Client: The target is the RNA polymerase-binding transcription factor DksA.

Its sequence: MSEPITLPEGYQPSEEETYMNDYQLEFFRRRLLAWKNELQQEENHASELLQENDWRQADDVDRASLESDTTLELRTTERYHKLIKKIDEALERIQDGSFGYCDETGEEIGLKRLLARPIATLSIEAKERQERLEKQHRKS

The starting minibinder: SELVDKLIKDAMEYLDEVKEFIGDDDEELSILILLAYLTLVKMRKSKNPEKYLREADDLMERIVERVRERAEAQ

A model of the two together, with the target as the first chain:
Amino acid sequence: MSEPITLPEGYQPSEEETYMNDYQLEFFRRRLLAWKNELQQEENHASELLQENDWRQADDVDRASLESDTTLELRTTERYHKLIKKIDEALERIQDGSFGYCDETGEEIGLKRLLARPIATLSIEAKERQERLEKQHRKS
Amino acid sequence: SELVDKLIKDAMEYLDEVKEFIGDDDEELSILILLAYLTLVKMRKSKNPEKYLREADDLMERIVERVRERAEAQ
């Protein structure tokens, strides 16, 4: 607990080991931390793109077809912060032992889904049910 | 430029389709789509579109890859 876990060189989570053992949890922890750092750097790059004058120097039609700079900055900042918050929540789930299990059913989310989307908190079945409900509300 | 304009149009159409499909459910794809869209707009308006071509290409590849990973996880 007080000592860091060393992953074997080239380690990849597999179905042949115990689900969410110490190696799998450390693998996901490192992946989440690297992703968070990458997002913080990308947020700075996005801010630079939004503030560059060469697209604001486009003709008036092009400028009128874009959202205002302030709205774009707020939406961009909001999306990075929402994603970073979800990463922090996933790191907390690793710490408290709940990472990898569906919030609604308690079943395993699965390695394949978590390798693609490590912030997932619902199984595919639970996620699909939620999406059907959201479509019904948008259409009605 | 005719080829560049067509590539930009095709890329933006794909981004619109992915955005429609994911809605607000996938913040990572939402961020990538925003960055790709902005980069493509700058590329279309720039006197030197090659300046942005590698970044746009890189972003589009990341989006396609993420979409495939999401589909395979289901």

Consultant: Every structure and outcome here is a computed prediction, untested by experiment.

Client: What does E72H do in the binder?

Consultant: Predicted affinity stays about the same. This swap removes a negative charge from helix 3, but neither version has a reliable placement on the target, so there are no contacts to interpret. The starting sequence remains the working design.

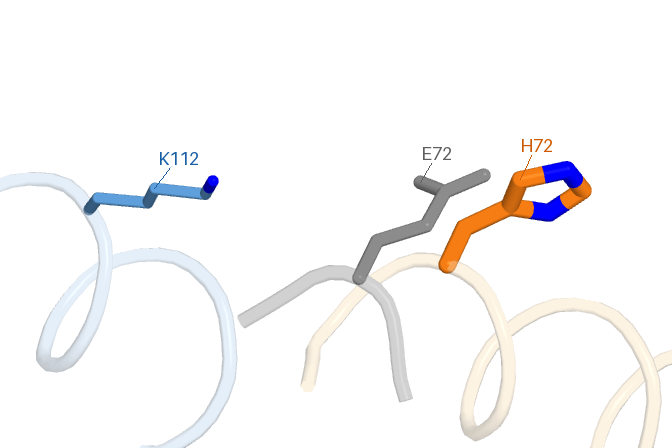
E72H near target K112, with the old side chain in gray, the new one in orange and target residues in blue. These views use one predicted model apiece and draw its polar contacts as dashes; some don't hold up in repeat predictions, and the text doesn't count them.

Client: And S30G with D58E?

Consultant: There is no real change in predicted affinity. Glycine makes helix 2 more flexible and glutamate lengthens an acid on helix 3, but the binding mode is still uncertain. Neither swap is kept.

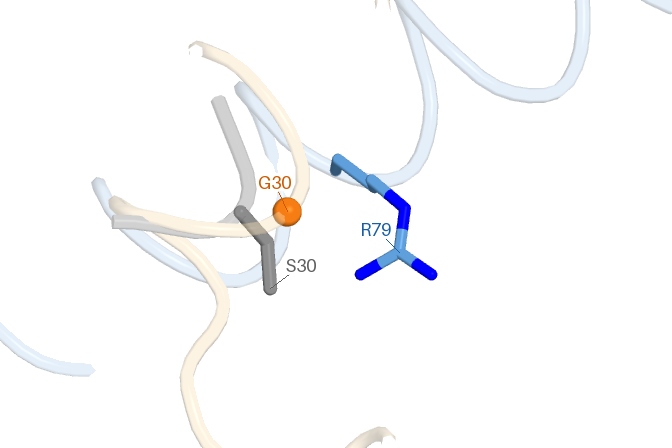
S30G, shown with target R79.

Client: How about L34Y and Q74N?

Consultant: Predicted affinity holds level. An aromatic ring on helix 2 and a shorter amide at the binder's tail leave its position unresolved, so both are dropped.

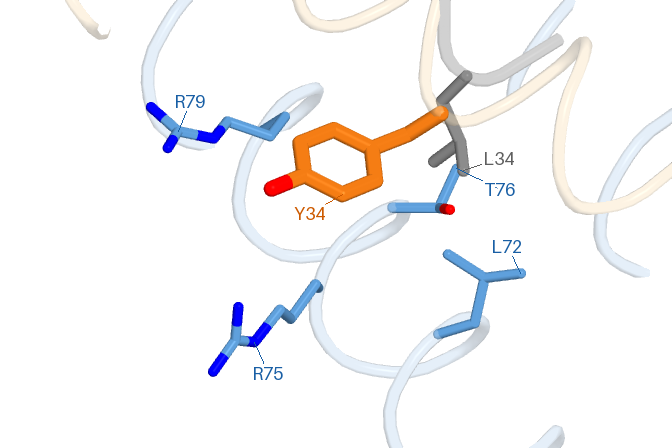
L34Y beside target L72, R75, T76 and R79.

Client: What happens with I31V?

Consultant: Predicted affinity increases, and the binder now settles into a credible pose. V31, on helix 2, rests against target R79, Y80 and L83. Valine keeps isoleucine's greasy, branched character with one carbon fewer, which may let the helix seat more closely. This mutant becomes the working design.

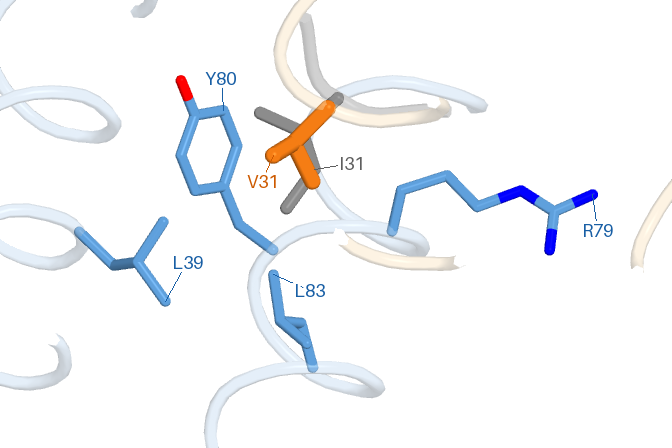
I31V among target L39, R79, Y80 and L83.

Client: What about L35H together with R62K?

Consultant: Predicted affinity increases sharply. On helix 2, L35 lies against target A46, whereas H35 reaches E42, A46, T76 and Y80 and hydrogen-bonds to Y80. A polar ring plausibly suits this partly polar patch. On helix 3, R62 forms salt bridges with target E38 and E42, and K62 retains the one to E38.

Binder L34, L38 and K42 also gain contacts, while those to target L83 and H45 loosen or vanish. The histidine is the likelier contributor, though the swaps are not separated. Both enter the working design.

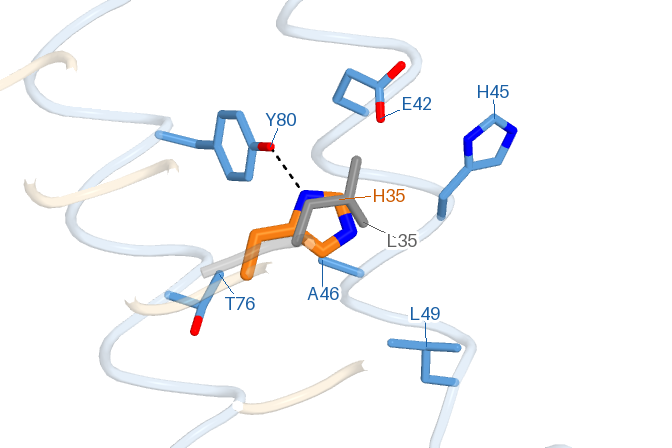
L35H with target E42, H45, A46, L49, T76 and Y80.

Client: How does the mutant with Y52F and E55A fare?

Consultant: It brings a large decrease in predicted affinity. Both sites are on helix 3. Binder Y52 lies against target L49 and D54 and hydrogen-bonds to D54; phenylalanine, lacking the hydroxyl, keeps only L49. Binder E55 merely grazes target H45 and L49, and alanine still grazes L49. Despite some gains elsewhere, binder L38 also loses target A46 and L49. I suspect the missing hydroxyl, but cannot exclude the alanine. Both are discarded.

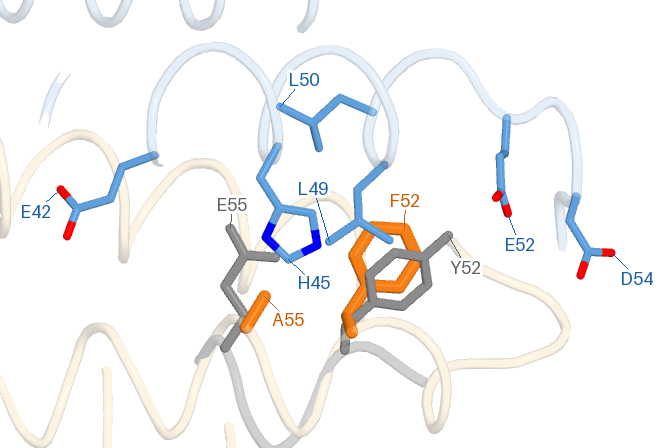
Y52F and E55A near target H45, L49, E52 and D54.

Client: And L38F with P49F?

Consultant: Predicted affinity decreases steeply, and the pose becomes unreliable. Binder L38, on helix 2, nestles among target A46, L49, L50, L72 and E73, a largely nonpolar pocket that may be too tight for phenylalanine. Binder P49 makes no lasting target contact, but replacing a proline at the start of helix 3 could disturb the fold. Neither is kept.

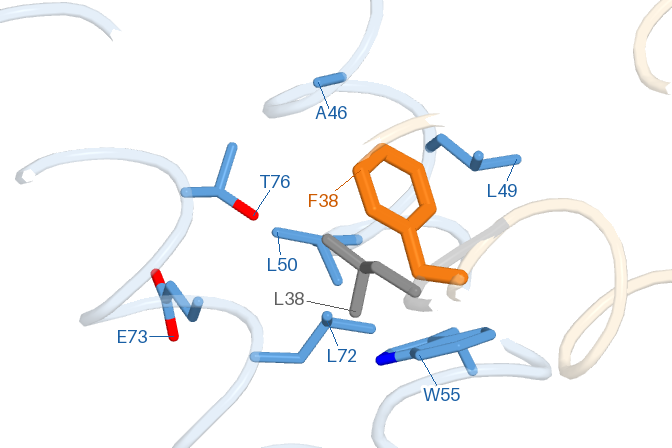
L38F amid target A46, L49, L50, L72 and E73.

Client: What does K47R do?

Consultant: It leaves predicted affinity essentially unchanged. In this binder loop, either residue lies along target D54, W55 and R56 and makes a backbone-to-backbone hydrogen bond with D54, which needs no particular side chain. Arginine adds a bond to the target's W55 backbone, and binder E27 picks up target K82, without evident benefit. Lysine stays.

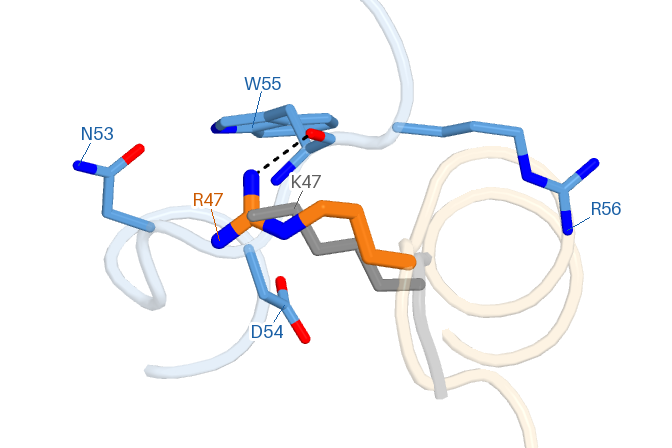
K47R alongside target N53, D54, W55 and R56.

Client: What about D24A and S30L?

Consultant: Predicted affinity is about where it was. Alanine in the binder's first loop gives up D24's salt bridge to target R79, while leucine on helix 2 presses against R79, which S30 only brushes. The effects may cancel, or both may be small. The working design stays as it is.

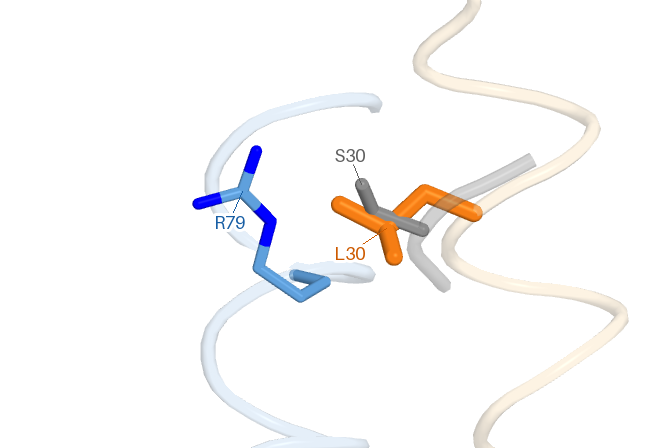
S30L next to target R79.

Client: How do D25V and L38R turn out?

Consultant: There is a large decrease in predicted affinity, and no trustworthy pose remains. Binder D25, in a loop, has only a glancing contact with target E131. Arginine at 38, however, would push a long, charged side chain into the pocket around target L49 and L72. Both failed replacements at 38 are larger than leucine, which suggests a snug fit, though each comes with another swap. These two are dropped.

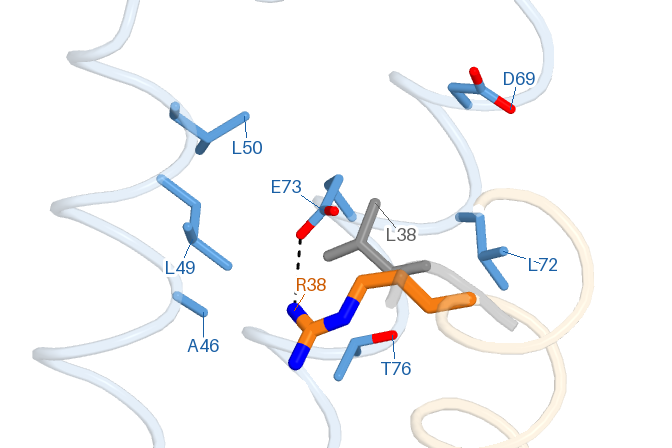
L38R with target A46, L49, L50, D69, L72 and E73.

Client: And R66E?

Consultant: Predicted affinity decreases substantially. Binder R66, on helix 3, sits near target R117, positive beside positive, so a charge reversal might seem attractive. Yet glutamate finds no steady partner. Binder H35 loses target T76 and binder K45 loses target D60, while binder Y52 gains a hydrogen bond to target E52. The local contacts do not explain so large a loss. Arginine stays.

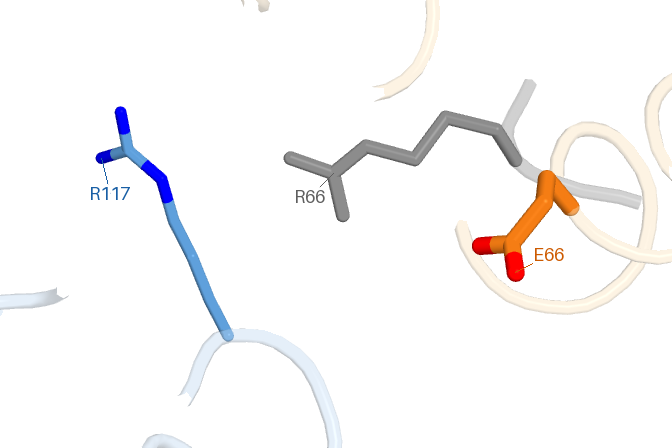
R66E near target R117.

Client: What happens with H35V and E55D?

Consultant: Predicted affinity decreases sharply, and the binder's placement becomes uncertain. Valine cannot supply H35's hydrogen bond to target Y80 and is probably too short to span target E42, A46 and T76. Binder E55 is only at the fringe of target H45 and L49, so I suspect position 35 more. Neither swap is kept.

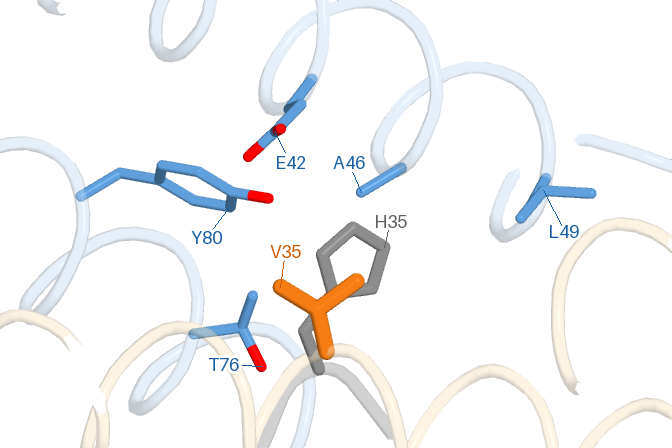
H35V among target E42, A46, L49, T76 and Y80.

Client: What about E55D with R70F?

Consultant: For this mutant, predicted affinity increases. On helix 3, aspartate at 55 withdraws from glutamate's faint contacts, and F70 skims target R117, where R70 has no regular partner. Binder E27 gains contact and a salt bridge with target K82. These modest shifts do not show which swap helps, and both join the working design. Since D55 is tolerated here, H35V looks more responsible for the previous loss.

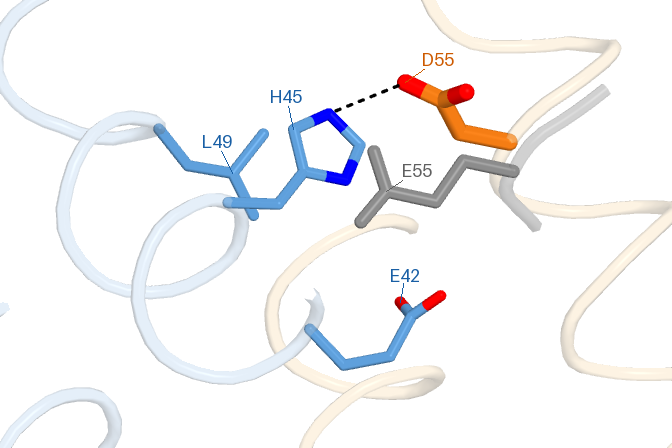
E55D beside target E42, H45 and L49.

Client: How about L34K and H35N?

Consultant: A steep decrease in predicted affinity follows, with no dependable pose. Binder L34 lies across target R75, T76 and R79, so lysine would bring a positive charge between two arginines. Asparagine at 35 can hydrogen-bond but lacks histidine's ring and reach. Either could be damaging, and both are discarded.

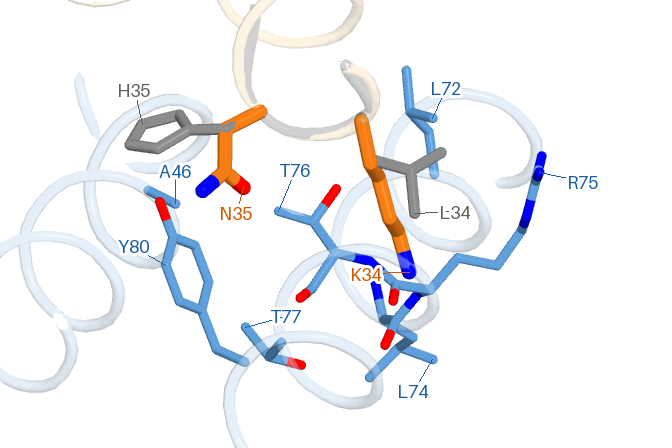
H35N and L34K laid onto the earlier design's pose, with target A46, R75, T76 and Y80.

Client: What does K47R do in the current working design?

Consultant: Predicted affinity again scarcely moves. Arginine preserves lysine's contacts with target D54, W55 and R56 and adds hydrogen bonds to the backbone of target N53 and W55. Meanwhile, binder R44 loses its backbone bond to target R56. Extra hydrogen bonds need not bring a net gain, and lysine is retained.

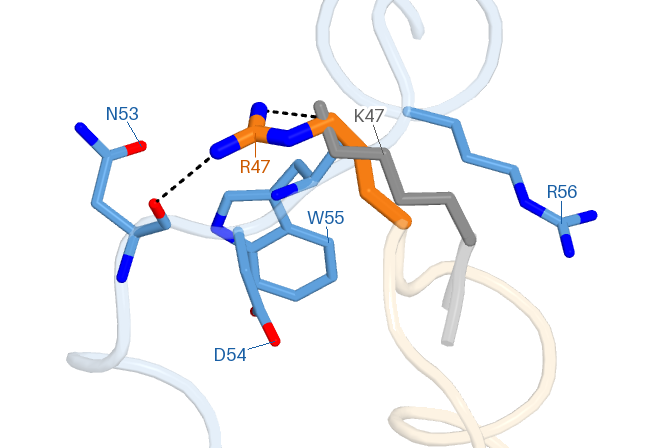
K47R with target N53, D54, W55 and R56.

Client: And D26Y with K42I?

Consultant: Predicted affinity decreases by a wide margin. In the binder's first loop, tyrosine trades D26's salt bridge to target R117 for simple contact. On helix 2, K42 hydrogen-bonds to the backbone of target L49 and E52, forms a salt bridge with D54 and leans on W55. Isoleucine touches L49 and W55 but makes none of those polar bonds. Binder L38 also slips from target A46 and E73. Both sites probably benefit from charge, though their shares are unknown. Neither swap is kept.

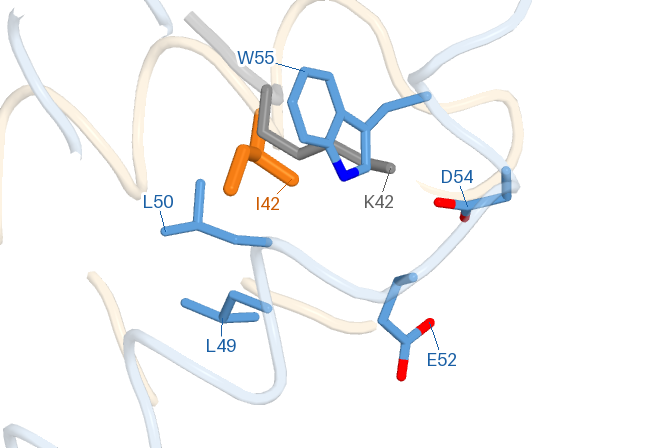
K42I near target L49, L50, E52, D54 and W55.

Client: What does K62M do?

Consultant: Predicted affinity decreases. In the working design, K62 on helix 3 forms salt bridges with both target E38 and E42. Methionine is similar in length but neutral, and only brushes E38. Binder E27 also loses its bridges to target R79 and K82. This single swap suggests that the acidic patch needs a positive partner, so lysine stays.

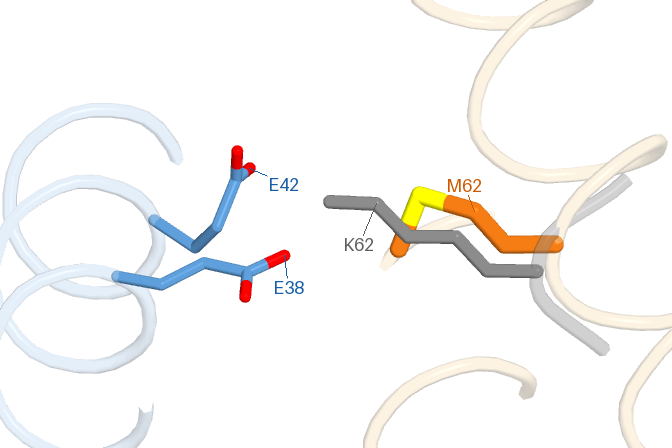
K62M facing target E38 and E42.

Client: Which design is best overall?

Consultant: The one carrying I31V, L35H, E55D, R62K and R70F. Its predicted affinity is far above that of the start, and its interface is modelled with confidence.

Its sequence: SELVDKLIKDAMEYLDEVKEFIGDDDEELSVLILHAYLTLVKMRKSKNPEKYLRDADDLMEKIVERVREFAEAQ

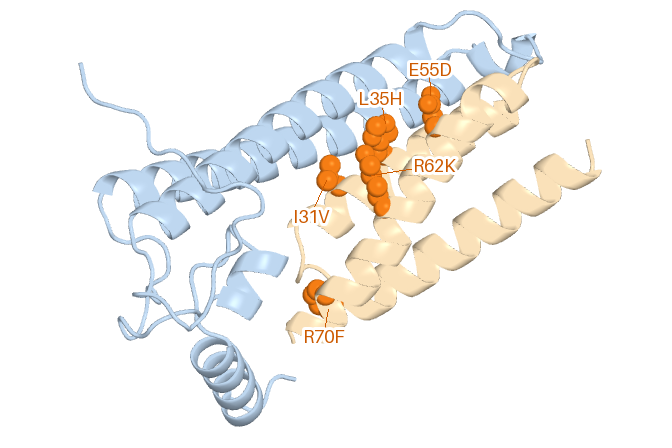
The final complex, with the target in pale blue, the binder in pale orange and side chains that differ from the start as orange spheres.

Client: So what does this target want from a binder?

Consultant: The predictions favor a closely fitted helix 2: a small branched valine at 31 against target R79 and Y80, leucine at 34 across target R75, T76 and R79, histidine at 35 bonding to target Y80, and leucine at 38 among target A46, L49, L72 and E73.

Around that core, they favor polar partners. Binder K42 and the hydroxyl of Y52 engage target D54, while the binder's backbone at 45 and 47 pairs with the target's D54 to R56 loop. A positive residue at 62 meets target E38 and E42, and binder acids D26 and E27 meet target R117, R79 and K82. Position 47 accepts lysine or arginine.

The predictions argue against removing the charge at 62 or reversing it at 66. On weaker evidence, because the swaps come in pairs, they also disfavor larger residues at 38, shorter ones at 35, a positive charge at 34, and the loss of polar bonds at 26, 42 and 52.